User: Which surface of the target does this nanobody cover?
The target, a DUF4625 domain-containing protein from Phaeodactylibacter: MKKWIWALPMASLFLSSCSSRDAQLDVEAPNIKIMSPAPNSLYPTGTALPVDVVFDENLGLHTYFIWLVSLEDNMPYLVDKQHLHTLNLEVSLDFSLDGMAPGPYELLVEADDHDNNKTKATVPVRIE
The starting nanobody: QVQLQESGGGLVQPGGSLRLSCIASGRTLDIYIIGWFRQVPGKERTFVSGISWGGNGLYYVNSVKGRFTISRDRAKNTVYLQMNSLKPEDTAVYYCAAIPRVTDTPYWGQGTQVTVSS

A model of the two together, with the target as the first chain:
Amino acid sequence: MKKWIWALPMASLFLSSCSSRDAQLDVEAPNIKIMSPAPNSLYPTGTALPVDVVFDENLGLHTYFIWLVSLEDNMPYLVDKQHLHTLNLEVSLDFSLDGMAPGPYELLVEADDHDNNKTKATVPVRIE
Amino acid sequence: QVQLQESGGGLVQPGGSLRLSCIASGRTLDIYIIGWFRQVPGKERTFVSGISWGGNGLYYVNSVKGRFTISRDRAKNTVYLQMNSLKPEDTAVYYCAAIPRVTDTPYWGQGTQVTVSS
């Protein structure tokens, strides 16, 4: 699997977790794959949005956020947030769409590693 | 305060199965992911799998996905880790943990040894 490489030189120790490859420069940032929802998918209000996200990180995932953002008013709704010290992770959950206004939205996933390398991924969805 | 008690570790052959149990007690369990870390001597604890107590979130690392299944029984305040297709590299002490969303400091159980060898 190809991975995105972020700026060097990130040759630092993990803040609070595993021994790292810190004798080597940090050459990778978190890789995010949004497995669900599918791009431009449609969900009725009052149903659940299935969220399935894969993180793959060479130096260890530090923190991530998953948001559902209204593209009409930029209001963010928190779907999930965790601080987990792991090289990789799959998160699967259902997010309730109760009370969400119809319209265009974006699932926004943000992650950082222990060396402050940051990445994000987005998927457009529509609530009807 | 959260208290955790693990059970179910043991010795199995490669390809075998074990089920770990973690009984959780304490107030406001709903704010935690309850799950499992494992530790090999000389290494730090690493996350394995977790389940949201108050929601339906499931969390797995790649090396166990498809082989391990996490579940909970709210009536028994218990989280289970069903471990199938065990490999020698799964050998470790497994710790139950209650992971808060806001802070970095889990509550820990005492640990249970899992050994996979022929």

Reply: It covers two strands and their connecting loop, roughly target Asp80 to Asp94. The binder's CDR2 and adjoining framework pair backbone to backbone with Glu90 and Ser92, while CDR1 and CDR3 meet the stretch from Asp80 to Leu84. Numbering is sequential along each chain, with no antibody scheme. All structures and effects on binding here are computed, not measured.

User: What is the expected effect of I33R on binding?

Reply: It is expected to diminish binding greatly. Ile33 in CDR1 packs against target Gln82, and with arginine there the nanobody has no reliable pose. This particular design may be unable to accommodate the longer, charged side chain, though the contacts do not say why.

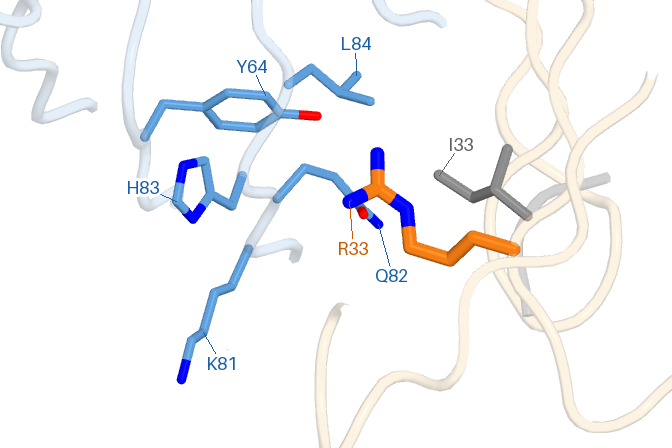
I33R overlaid on the incumbent's pose near target Lys81, Gln82 and His83, with the old side chain gray, the new one orange and target residues blue. These views use one predicted model apiece and draw its polar contacts as dashes; the text counts only contacts that most of the models share.

User: Relative to the incumbent, still the starting design, would Y59R be expected to raise or lower binding?

Reply: It is predicted to lower it, and by a lot. Tyr59 in CDR2 hydrogen-bonds to target Asp80 and rests against Gln82, Leu89 and Val91. The mutant has no convincing placement. Arginine could in principle pair with Asp80, but it probably cannot replace the ring's packing.

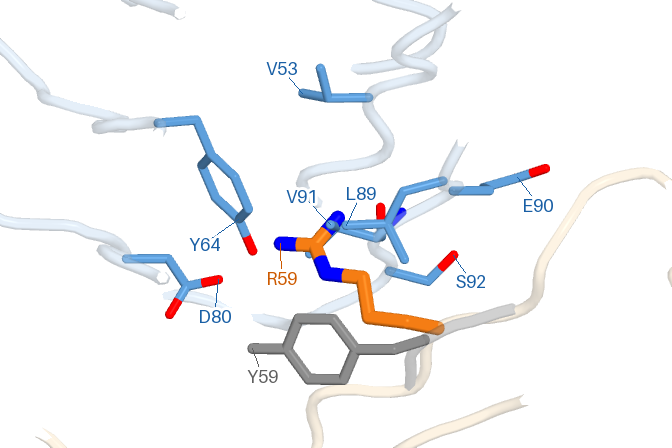
Y59R overlaid on the incumbent's pose near target Asp80, Leu89 and Val91.

User: Is Y59K predicted to let the binder engage the target more strongly?

Reply: No, much less strongly, according to the prediction. Again no dependable pose emerges. Lysine has neither the ring nor the hydroxyl, suggesting that a flexible, positive side chain is a poor substitute beside target Leu89 and Val91.

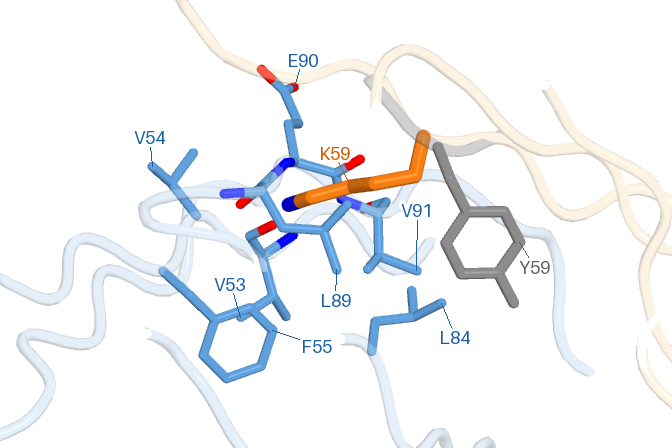
Y59K overlaid on the incumbent's pose near target Leu84, Leu89 and Val91.

User: Tell me what I33T+D104Y does to computed affinity.

Reply: It lowers predicted affinity sharply. In the incumbent, Ile33 packs on target Gln82, and Asp104 in CDR3 hydrogen-bonds to and leans on target His83. The mutant's position on the target is uncertain. One mutation shrinks a packing side chain and the other trades a charge for a bulky ring, and either could be responsible.

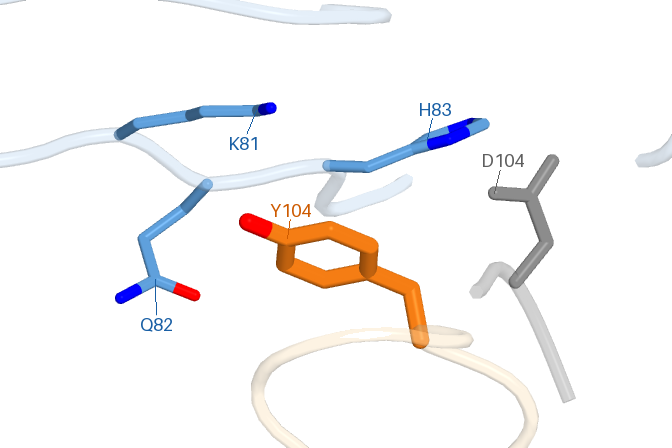
D104Y overlaid on the incumbent's pose near target Lys81, Gln82 and His83.

User: Determine whether modelled binding rises after N56Q+R101E.

Reply: No, predicted binding stays about flat. Asn56 in CDR2 hydrogen-bonds to the backbone of target Asp94, whereas Gln56 only grazes Ser92, Leu93 and Asp94. Arg101 in CDR3 forms a salt bridge with target Asp80, whereas Glu101 just brushes Lys81. Both original bonds seem dispensable, although the two mutations could offset each other. The starting design remains the incumbent.

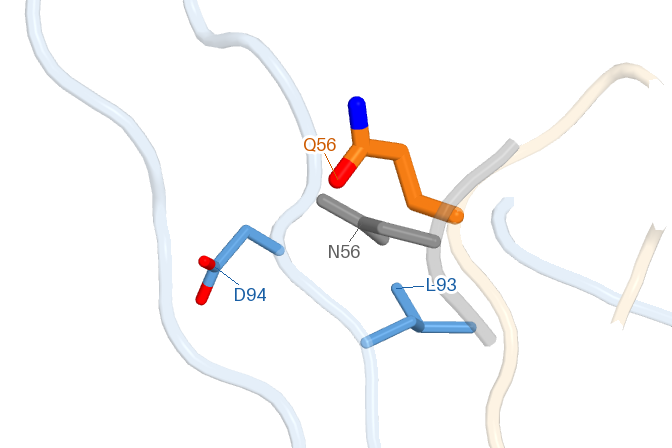
N56Q beside target Leu93 and Asp94.

User: Is D104Y+P106K expected to leave the target bound more firmly than the incumbent does?

Reply: No, less firmly in the model. Tyr104 keeps the hydrogen bond and packing that Asp104 has with target His83, and CDR3 position 106 has no lasting target contact as proline or lysine. The contacts therefore leave the drop unexplained. The loop's more positive charge or altered shape might matter, but neither mutation can be singled out.

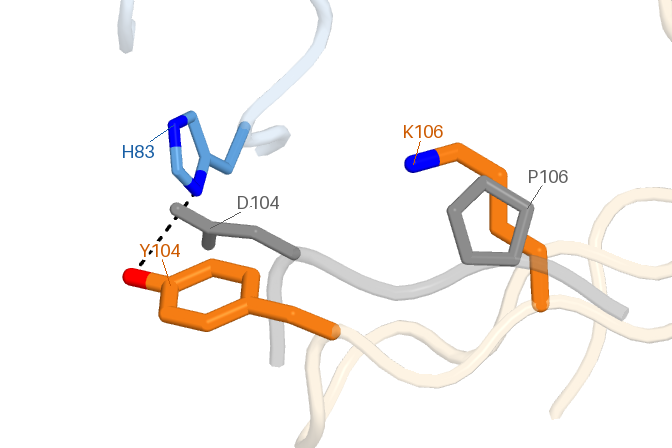
D104Y+P106K, shown with target His83.

User: What effect is L58F expected to have?

Reply: Essentially none on predicted binding. Leu58 in CDR2 hydrogen-bonds to target Ser92 backbone to backbone, and Phe58 does the same. The ring adds no contact of its own, and the incumbent keeps leucine.

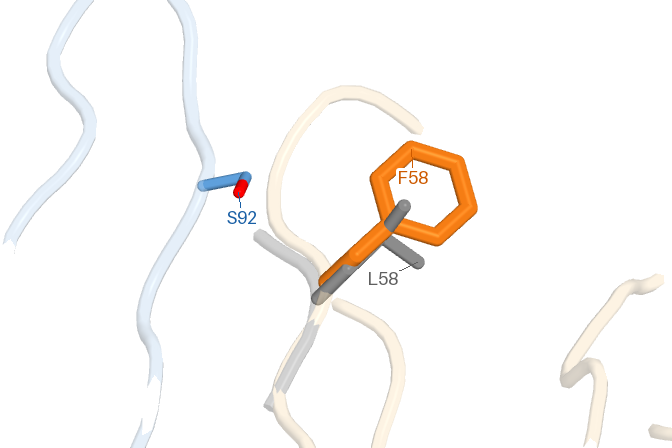
L58F beside target Ser92.

User: Would S52R be expected to raise or lower binding relative to the incumbent?

Reply: It is predicted to raise it. Ser52 in CDR2 makes no consistent contact, but Arg52 forms a salt bridge with target Asp80 and a hydrogen bond to the backbone of Val79. Its length and positive charge appear to reach partners that serine cannot. Nearby, the bond from binder Asn56 to target Asp94 becomes a backbone-to-backbone one. This mutant is the new incumbent.

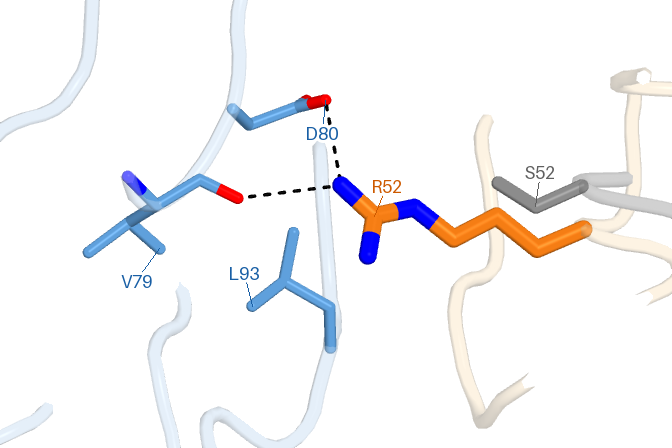
S52R with target Val79, Asp80 and Leu93.

User: With Arg52 in place, is I33R expected to let the binder engage the target more strongly?

Reply: Yes, more strongly, the model predicts. Arg33 preserves isoleucine's packing on target Gln82 and adds a salt bridge to Asp80 and a hydrogen bond to the Lys81 backbone. Elsewhere, binder Phe37 gains packing on target Leu84, while Tyr59 loses it on Leu89.

The same mutation fares very badly in the starting design, and S52R is the only difference. Arg52 may hold the nanobody in a position where a second arginine can reach Asp80. The incumbent now carries both.

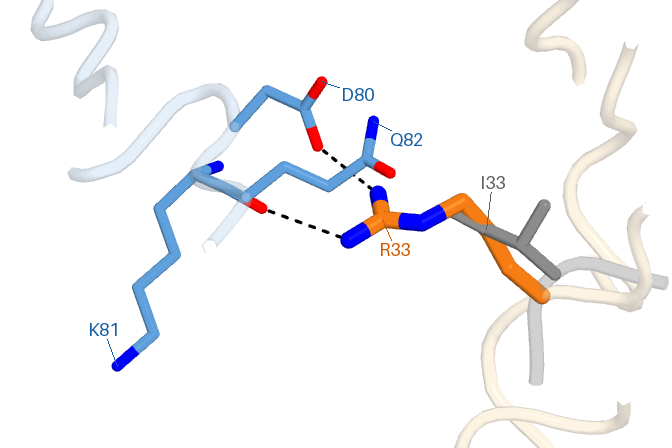
I33R with target Asp80, Lys81 and Gln82.

User: Tell me what L29F does to computed affinity.

Reply: It leaves predicted affinity about unchanged. Neither leucine nor phenylalanine at this CDR1 position keeps in touch with the target, so the larger side chain presumably has nothing to offer the interface. Leu29 stays.

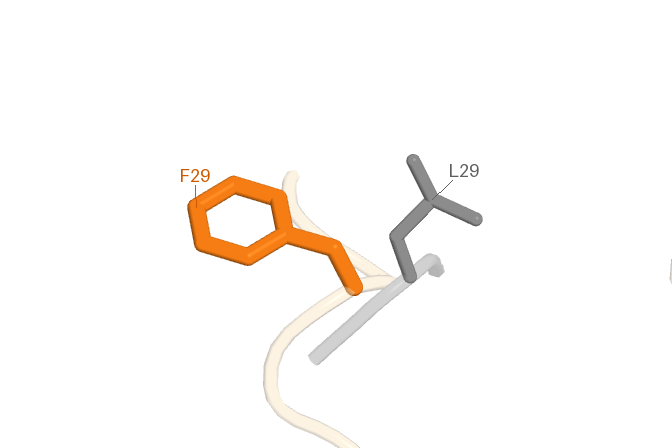
L29F, with no target residue close enough to draw.

User: Determine whether modelled binding rises after P100D+P106E.

Reply: Yes, predicted binding rises. Neither CDR3 position holds a contact with the target before or after, but the residues between them gain some. The backbone of Val102 hydrogen-bonds to target Lys81, and Asp104 forms a salt bridge with that lysine. Removing the prolines may let the loop settle differently, and the added negative charge may suit Lys81. The credit cannot be divided, and both mutations join the incumbent.

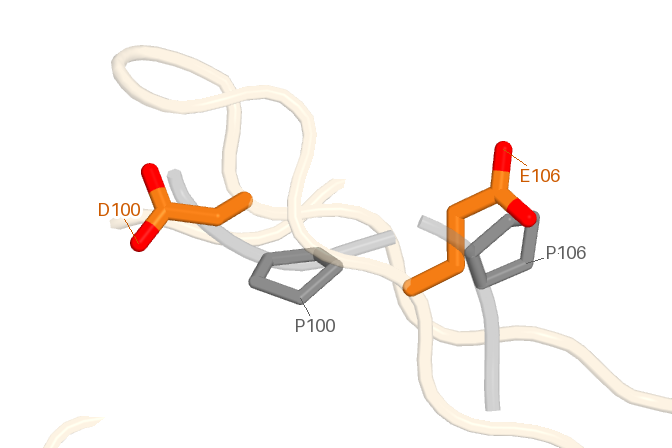
P100D+P106E, with no target residue close enough to draw.

User: Is Y59A expected to leave the target bound more firmly than this incumbent does?

Reply: No, the prediction is far less firmly. Tyr59 now hydrogen-bonds to target Asp80 and packs against Asp80 and Val91. Alanine is too short to do either job, and the mutant has no trustworthy pose. Because alanine adds neither bulk nor charge, the loss of tyrosine itself looks like the problem.

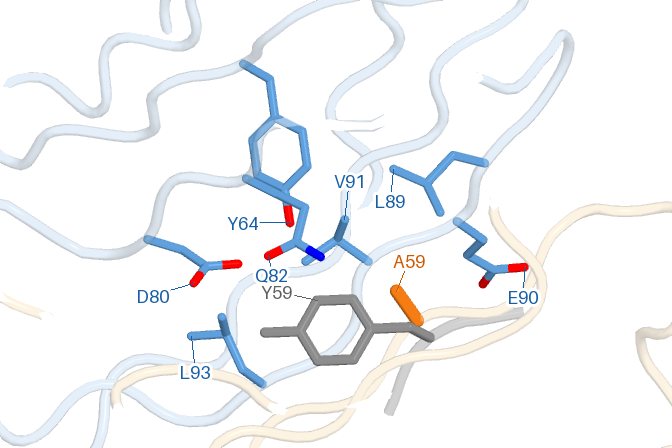
Y59A near target Asp80, Leu89 and Val91.

User: What is the expected effect of L58A?

Reply: It is expected to diminish binding. Ala58 keeps the backbone hydrogen bond to target Ser92, so the contacts do not account for the decline. Leucine and phenylalanine perform alike here, and a larger hydrophobic side chain may help support the binder's strand. Leucine is retained.

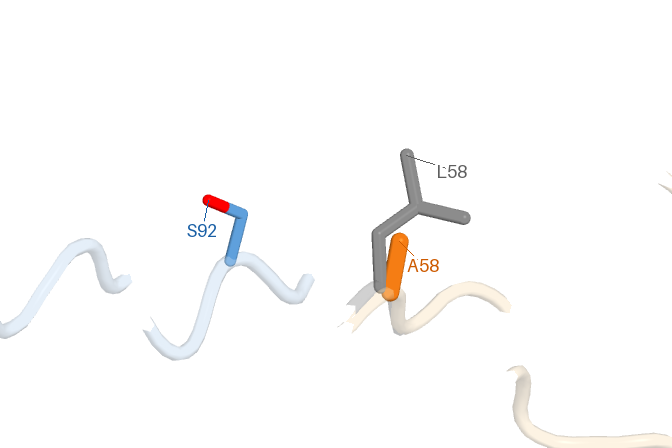
L58A beside target Ser92.

User: In the current incumbent, would Y59R be expected to raise or lower binding?

Reply: It is predicted to lower it steeply. Tyrosine's contacts with target Asp80 and Val91 give way to a complex that cannot be placed with confidence. Unlike I33R, this mutation is not rescued by the new background, which fits a need for the ring and its hydroxyl.

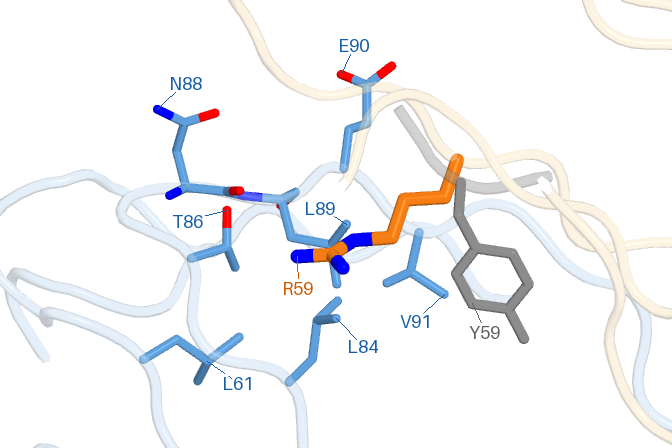
Y59R overlaid on the incumbent's pose near target Leu89, Glu90 and Val91.

User: Is N56G predicted to let the binder engage the target more strongly?

Reply: No, about as strongly in the prediction. Gly56 keeps the backbone pairing with target Asp94 but gives up asparagine's additional hydrogen bond and packing there. Binder Tyr59 meanwhile gains contact with target Leu93. Together with the earlier glutamine mutant, this suggests that the side chain at 56 matters little. The incumbent stands.

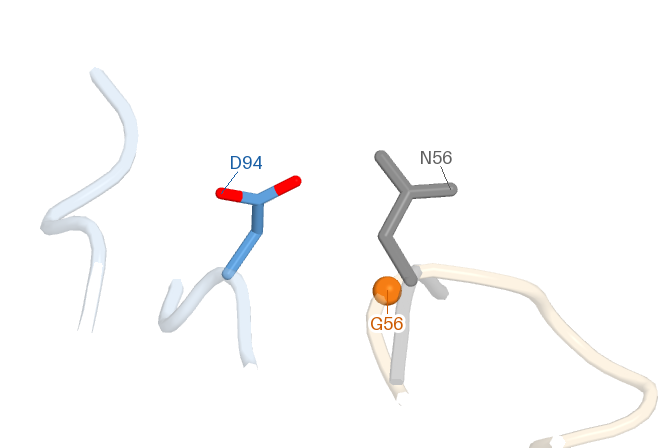
N56G beside target Asp94.

User: Which design is best overall?

Reply: The one carrying I33R+S52R+P100D+P106E, which has a confidently modelled interface and is predicted to bind far better than the start.
Its sequence: QVQLQESGGGLVQPGGSLRLSCIASGRTLDIYRIGWFRQVPGKERTFVSGIRWGGNGLYYVNSVKGRFTISRDRAKNTVYLQMNSLKPEDTAVYYCAAIDRVTDTEYWGQGTQVTVSS

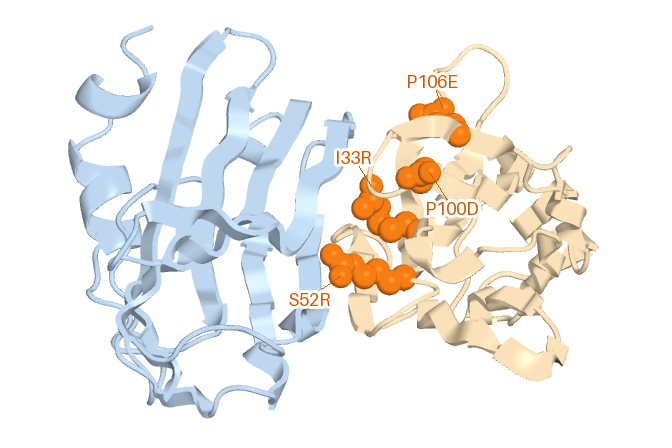
The final complex, with the target pale blue, the binder pale orange and side chains that differ from the start as orange spheres.

User: What does this target want from a binder?

Reply: The predictions favor a cluster around target Asp80. Binder Tyr59 supplies a hydrogen bond and a ring against Val91, while Arg52 and Arg33 supply salt bridges and reach the neighboring backbone. They also favor a CDR3 with acidic residues replacing the prolines at 100 and 106, where Val102 and Asp104 engage target Lys81.

Along the other strand, binder positions 56, 58 and 60 pair through their backbones with target Asp94, Ser92 and Glu90. Position 56 appears tolerant, while 58 prefers a sizeable hydrophobic side chain. The model also has binder Phe37 and Phe47 covering target Leu84, Phe47 on Leu89, Asn62 against Asn88 and Lys65 paired with Glu90, although no mutant probes these.

The predictions argue against replacing Tyr59 with alanine or a basic residue, trimming Leu58 to alanine, introducing Arg33 without Arg52, and the pairs I33T+D104Y and D104Y+P106K.